Designing a nanobody against a TRAM domain protein

An aspartate sits on a strand of the target, flanked by valines, with an arginine on a nearby loop. These residues belong to the site on a Haloferacaceae TRAM domain-containing protein that a 117-residue nanobody is modelled to cover. Every structure here, and every gain, loss or lack of effect, is estimated by computation rather than measured.

Target sequence: MSAPTANKTEAYRRRKKHDARERLQRAAQYNVVIEEEPCESNSGNAKTPIEQVTTFVIPANFSLYRGQSVRVKIVDVGDSHALALAIAVLD

Starting nanobody: QVQLVESGGGLVQPGGSLRLSCAASRSVSTFTYAGWYRQAPGKERESVASHLGNGAAFYADSVKGRFTISRDNAKNTVYLQMNSLKPEDTAVYYCTTIATDDIDDSWGQGTQVTVSS

This is the structural model for those sequences.
Amino acid sequence: MSAPTANKTEAYRRRKKHDARERLQRAAQYNVVIEEEPCESNSGNAKTPIEQVTTFVIPANFSLYRGQSVRVKIVDVGDSHALALAIAVLD
Amino acid sequence: QVQLVESGGGLVQPGGSLRLSCAASRSVSTFTYAGWYRQAPGKERESVASHLGNGAAFYADSVKGRFTISRDNAKNTVYLQMNSLKPEDTAVYYCTTIATDDIDDSWGQGTQVTVSS
Repeated sequence: MSAPTANKTEAYRRRKKHDARERLQRAAQYNVVIEEEPCESNSGNAKTPIEQVTTFVIPANFSLYRGQSVRVKIVDVGDSHALALAIAVLD
Repeated sequence: QVQLVESGGGLVQPGGSLRLSCAASRSVSTFTYAGWYRQAPGKERESVASHLGNGAAFYADSVKGRFTISRDNAKNTVYLQMNSLKPEDTAVYYCTTIATDDIDDSWGQGTQVTVSS
């Protein structure tokens, strides 16, 4: 079994989360590609990283699917994730 | 514009409970997003809890299992039930929302919560 990289991975994840909070601001907009379409395990939201922060994308009135290009607005930045609102489908 | 007024803050001992209320000038059933933020002295404002139009709720790790966000359409109010309060929960708590027909958020003026022995 591969050795104890778990401690390094956790330290990296903690630094990554801290840095991402500095890089993500509420109300900022991004063009993203949906990685996971809405599903029960995401509480009915799509999912994709933005600036390396795990981001749940609220579908609003859009039908979102994996691979779709979407414009989103950041509505909440938590300590381990962000929430974004889909505001337009780009393709 | 949505007007928001928070209430329910106060002084409470560690282990105690408080319920914060956020009265809205529009129906809370139309909110795509409603949330609670807090700001302690000398610290940045941080997200505490979020409630989405589809009923999903998200929480900061430090409050999971202790805090619950909810909406009451009949009273036109968003709530934050805070149980098992700790001194580190001391902060001004702010309500924020985004309505279905709007992309700009609205903020309340805040309510002070102090947890002290």

Numbering is sequential along each chain, not by an antibody scheme. Each step changes the nanobody and is compared with the parent, the best design so far.

1. What does Thr32Lys do in CDR1? Prediction: The change is neutral. Threonine only brushes target Ile58 and Leu85, while lysine lies against Ala60 and Leu85, and binder Ile103 gains contact with target Ile87. The extra packing brings no clear benefit, so Thr32 stays.

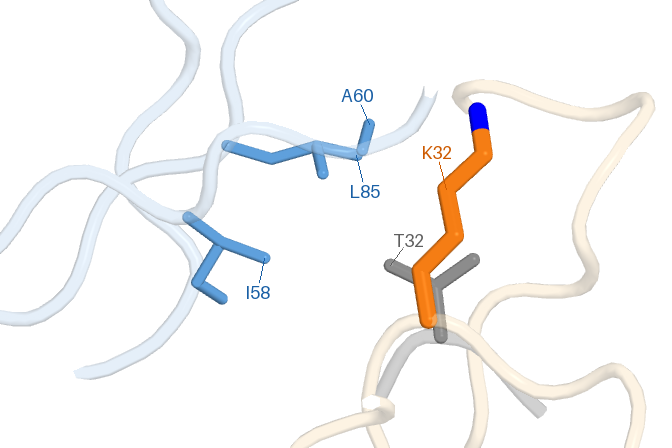
Thr32Lys near target Ile58, Ala60 and Leu85, with the old side chain gray, the new one orange and target residues blue. In every panel, a dashed line is a polar contact in that particular model; the text counts only contacts that most of the models share.

2. How does Ser50Arg in CDR2 fare? Prediction: It is expected to hurt badly. Serine grazes target Asp76 and Leu83, whereas the arginine variant has no reliable pose. Arginine could in principle pair with the aspartate, but there is probably too little room. Ser50 remains.

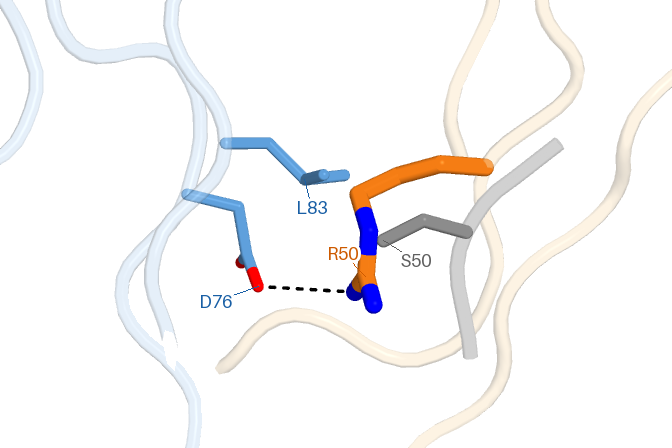
Ser50Arg beside target Asp76 and Leu83.

3. What follows from Phe58Val in CDR2? Prediction: The variant is a far poorer predicted binder and is dropped. The phenylalanine ring rests on target Phe56, His81 and Leu83. With valine no convincing complex forms, plausibly because its short branches cannot span this patch.

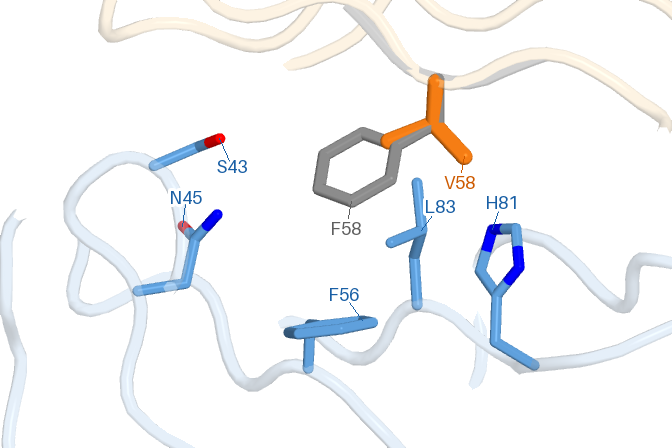
Phe58Val laid onto the parent's pose, near target Phe56, His81 and Leu83.

4. What is the effect of Ile103Ser in CDR3? Prediction: Predicted binding is improved, and this becomes the parent. Both residues hydrogen-bond to target Lys73 through the backbone, so the contacts do not explain the gain. A small side chain may suit the loop better.

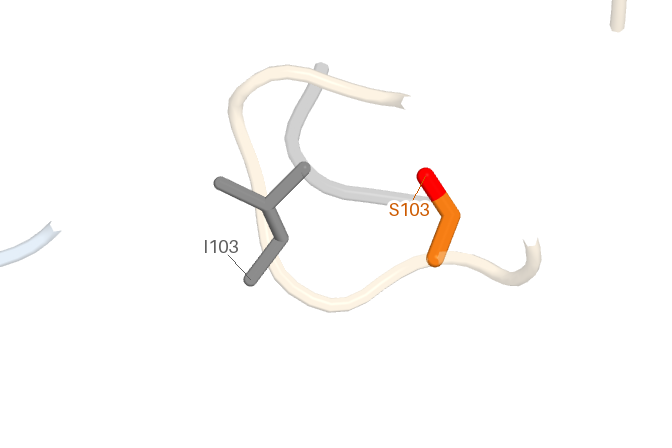
Ile103Ser with the old binder laid onto the new pose, and no target residue near enough to draw.

5. How do Tyr33Asp in CDR1 and Ser103Asp act together? Prediction: The pair is predicted to be strongly deleterious. In the parent, Tyr33 hydrogen-bonds to target Arg26 and covers Val75, while the Ser103 backbone bonds to Lys73. The variant cannot be placed with confidence. Losing the ring and adding charge near target Asp76 could be responsible, but this step cannot separate the changes. Neither is kept.

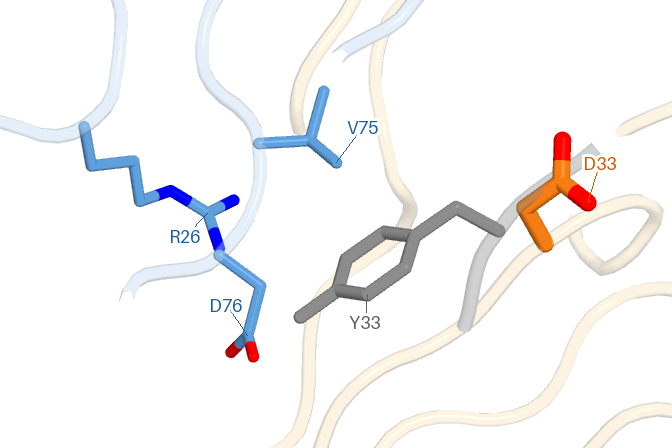
Tyr33Asp laid onto the parent's pose, near target Arg26, Val75 and Asp76.

6. What about Phe58Tyr with Asp101Glu in CDR3? Prediction: Predicted binding is essentially unchanged, and the parent stands. Tyrosine retains the aromatic packing and adds a hydrogen bond to target Asn45, while Glu101 loses aspartate's faint contact with Lys73. Binder Tyr33 gains a bond to target Asp76, but binder Asp105 loses a salt bridge to Lys73. Either ring seems acceptable at 58.

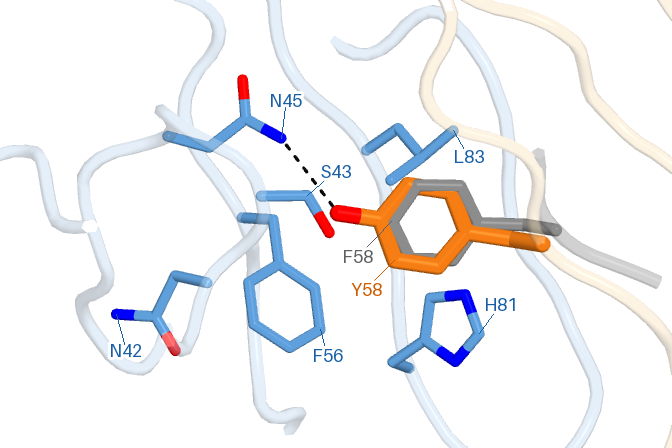
Phe58Tyr among target Asn45, Phe56, His81 and Leu83.

7. What do Thr32Val and Ile98Val in CDR3 do together? Prediction: They are expected to help, and both enter the parent. Val32 packs against target Leu85, a nonpolar match where threonine only grazed Ile58. Val98 keeps target Val75 but no longer reaches Lys73. Binder Tyr33 gains a hydrogen bond to target Asp76 and contact with Leu83, although the Asp105 bridge to Lys73 goes. The pair may let Tyr33 settle better, but neither change can be credited alone.

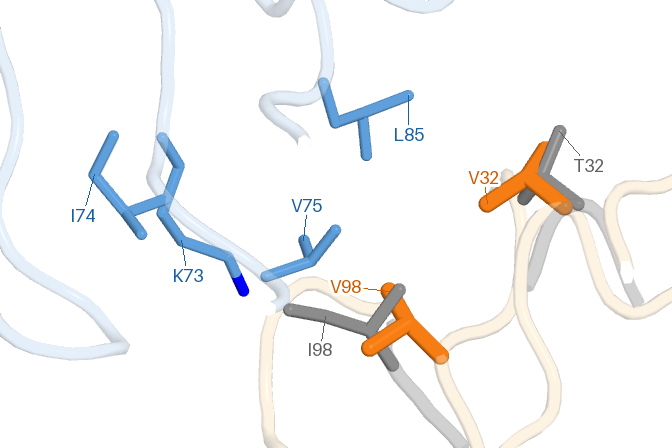
Thr32Val and Ile98Val near target Lys73, Val75 and Leu85.

8. How does Val98Ile combined with Ser103Thr compare? Prediction: Predicted binding is sharply reduced, so both are discarded. Ile98 still touches target Val75, and Thr103 keeps the backbone bond to Lys73 without serine's packing there. Binder Tyr33 loses its bond to target Asp76 and its contact with Leu83. Added bulk in CDR3 may unseat the tyrosine, though which change matters is unresolved.

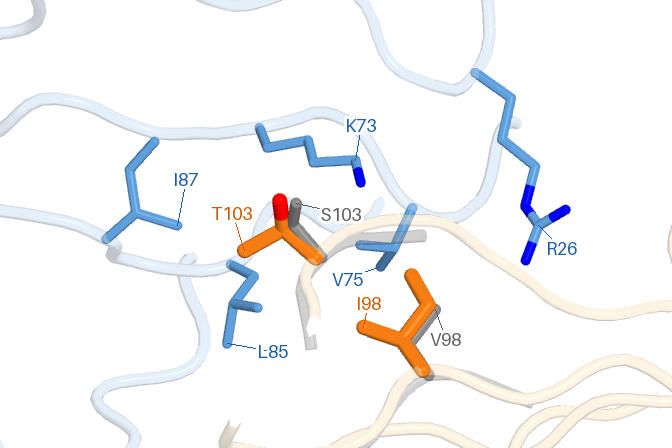
Val98Ile and Ser103Thr near target Arg26, Lys73 and Val75.

9. What happens with Tyr33Arg? Prediction: This is a poorer predicted binder, and Tyr33 stays. Arginine turns the hydrogen bond to target Asp76 into a salt bridge and still covers Val75, but misses Leu83. Binder Thr96 also loses its bond to target Arg26. Charge pairing apparently cannot replace the ring's fit.

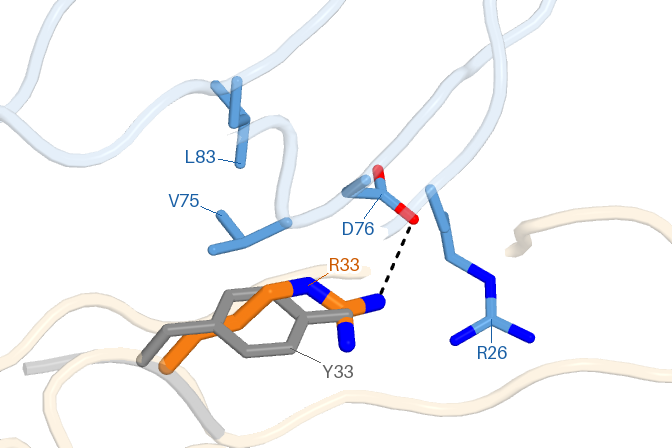
Tyr33Arg among target Arg26, Val75, Asp76 and Leu83.

10. How does Asp105Ala in CDR3 affect the design? Prediction: It is predicted to be neutral and is not adopted. The salt bridge to target Arg26 gives way to a glancing contact, while binder Thr96 gains packing on Arg26 and Ser103 a hydrogen bond to target Lys73. The bridge seems dispensable, perhaps because these neighbours compensate.

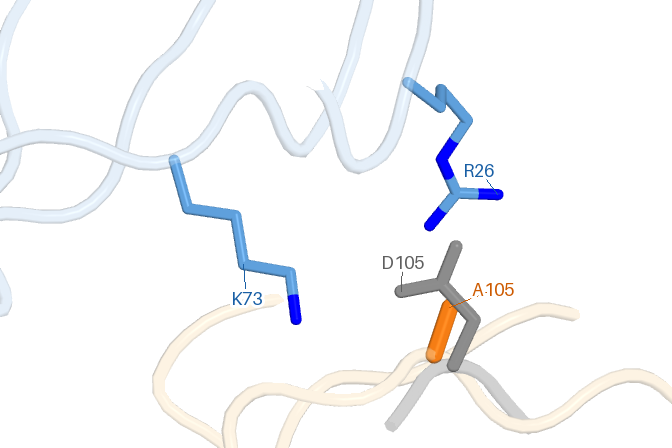
Asp105Ala near target Arg26 and Lys73.

11. What comes of Thr100Asp in CDR3? Prediction: The change is predicted to be beneficial and is carried forward. Neither residue makes a lasting contact with the target. An effect on loop shape or longer-range charge attraction is possible, but the contacts offer no explanation.

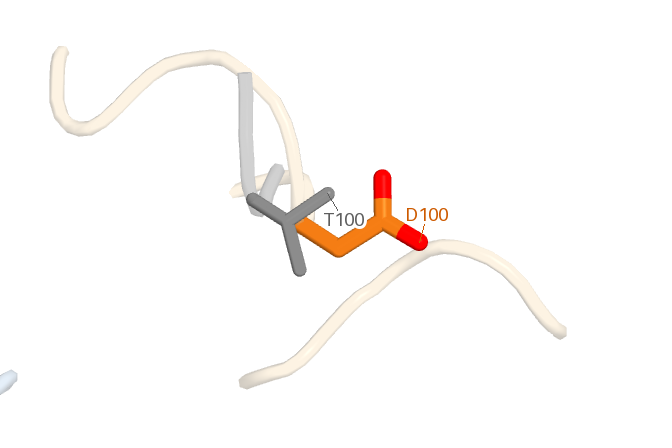
Thr100Asp, with no target residue near enough to draw.

12. How does Ser103Arg fare? Prediction: It is expected to hurt, so serine stays. The backbone bond to target Lys73 survives, but binder Asp104 loses its salt bridge to that lysine. Binder Thr96 gains packing on target Arg26 as Tyr37 loses it. A long side chain may disturb how the loop sits.

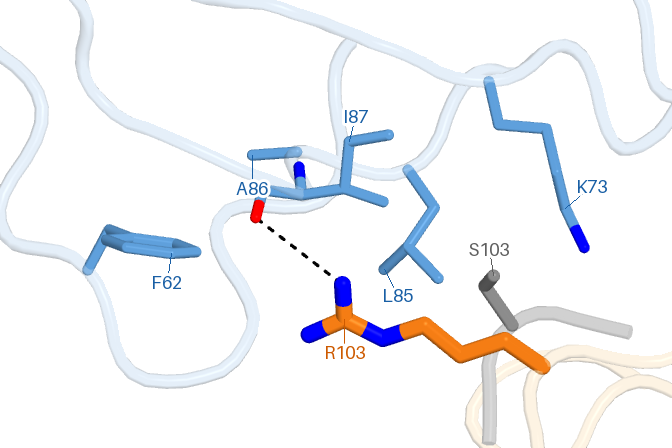
Ser103Arg near target Lys73, Leu85 and Ile87.

13. What does Thr96His do in CDR3? Prediction: Predicted binding is greatly reduced, and Thr96 is retained. Threonine hydrogen-bonds to target Arg26, whereas histidine merely leans on it. Binder Tyr33 and Tyr37 lose their contacts with Arg26, and Tyr37 also loses its bond to the backbone of target Val77. The ring probably crowds this polar cluster.

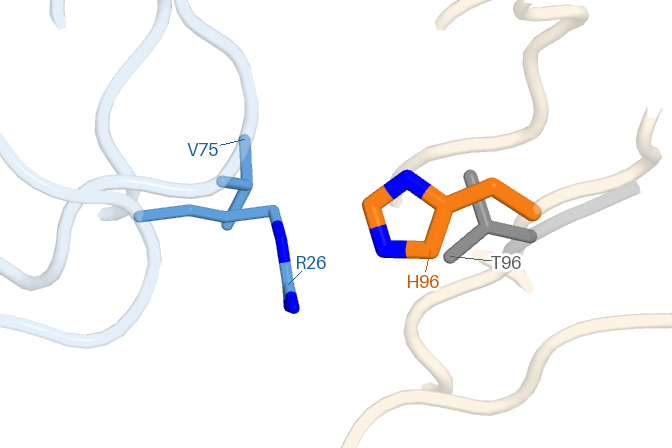
Thr96His beside target Arg26 and Val75.

14. What is the result of Tyr33Val? Prediction: The change is predicted to be severely deleterious and is rejected. Tyrosine hydrogen-bonds to target Arg26 and Asp76 and packs against Val75, Asp76 and Leu83. Valine reaches only Val75. Binder Tyr37 loses packing on Asp76, and Ser103 and Asp104 let go of target Lys73. Together with the arginine result, this suggests that the position needs a ring with a polar tip.

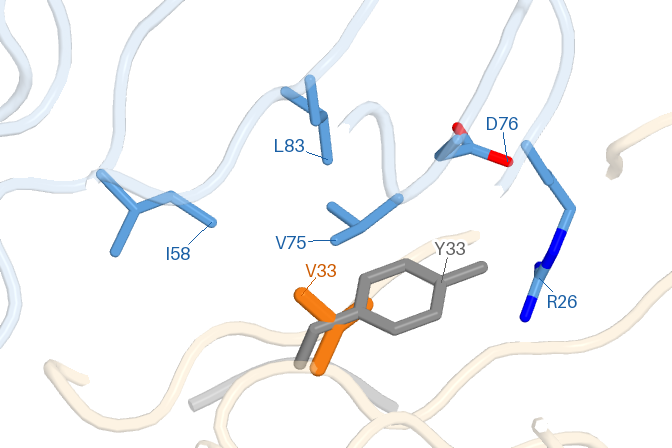
Tyr33Val among target Arg26, Val75, Asp76 and Leu83.

15. What does Ser103Asp do on its own? Prediction: It gives a poorer predicted binder, leaving the parent in place. As with arginine, the backbone bond to target Lys73 holds, binder Asp104 loses its salt bridge, and packing on target Arg26 passes from Tyr37 to Thr96. Since opposite charges behave alike, the sign of the charge is unlikely to be the cause.

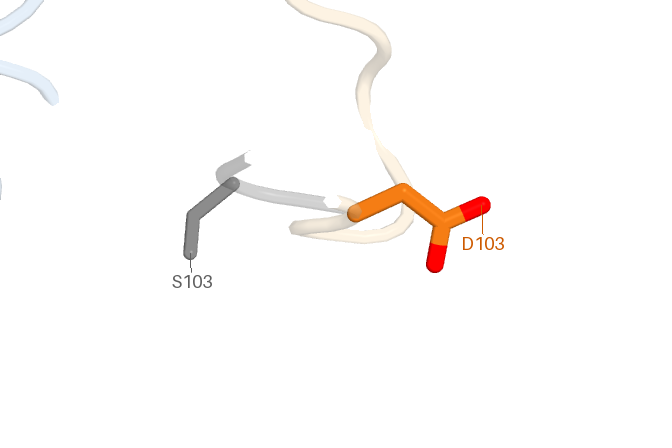
Ser103Asp with the old binder laid onto the new pose, and no target residue near enough to draw.

16. How does Ser50Ile compare? Prediction: It is expected to hurt greatly and is not kept. In this parent, serine hydrogen-bonds to target Asp76. Isoleucine instead presses on Asp76 and Leu83, and the pose shifts. Binder Val32, Tyr37 and Val98 find new contacts, but Tyr33 loses its bonds to target Arg26 and Asp76. Like arginine, isoleucine appears too large here.

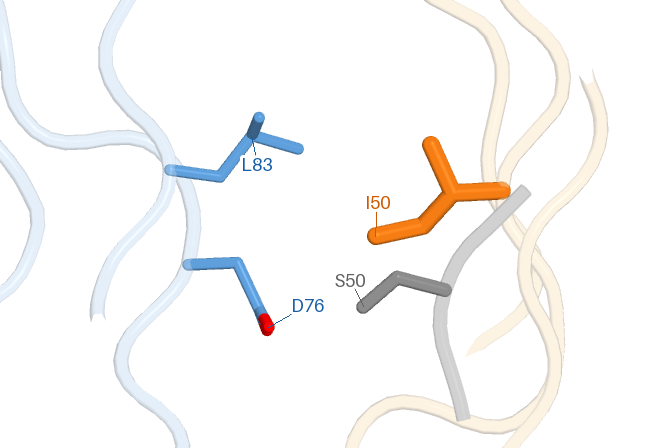
Ser50Ile beside target Asp76 and Leu83.

17. What follows from Ser103Trp? Prediction: Predicted binding is reduced, and Ser103 remains. Tryptophan keeps the backbone bond to target Lys73 and adds packing against Lys73, Leu85 and Ile87. These contacts do not account for the loss, though it fits a preference for a small residue.

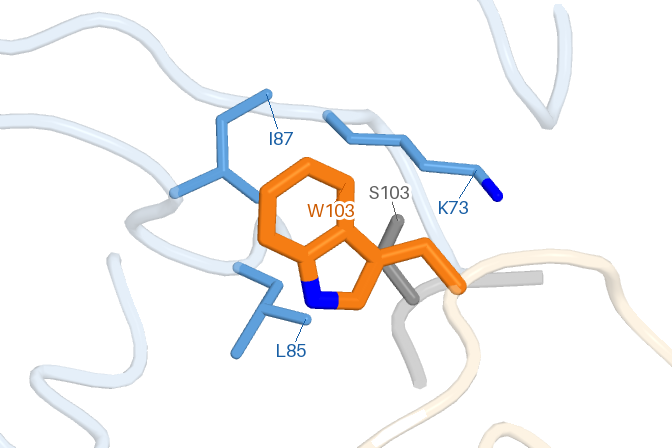
Ser103Trp against target Lys73, Leu85 and Ile87.

The best design comes from step 11 and carries Thr32Val, Ile98Val, Thr100Asp and Ile103Ser. It is a far better predicted binder than the start, with a confidently modelled interface.

Final nanobody: QVQLVESGGGLVQPGGSLRLSCAASRSVSTFVYAGWYRQAPGKERESVASHLGNGAAFYADSVKGRFTISRDNAKNTVYLQMNSLKPEDTAVYYCTTVADDDSDDSWGQGTQVTVSS

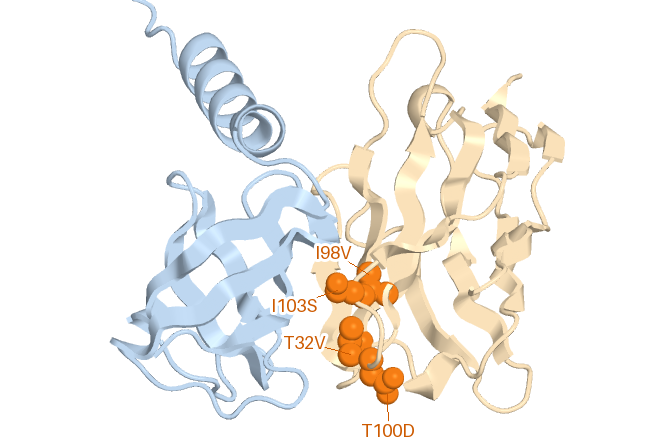
The final complex, with the target pale blue, the binder pale orange and the side chains that differ from the start as orange spheres.

The predictions favor a binder that surrounds target Asp76 and Arg26 with compact or aromatic hydrogen-bonding side chains. Tyr33 bridges the two, with small Ser50 at the aspartate and Thr96 at the arginine. Framework Tyr37, Ser47 and Trp107 also contribute contacts, though they were never varied. Position 58 wants an aromatic ring over target Phe56, His81 and Leu83. Valines at 32 and 98, favored as a pair, meet target Leu85 and Val75. Serine is preferred at 103, where the backbone bonds to target Lys73, and aspartate at 100, for reasons the contacts leave open.

The predictions argue against removing the rings at 33 and 58 or enlarging 50, 96 and 103. Extra packing or a new salt bridge is not expected to help if it disturbs the network around target Asp76 and Arg26.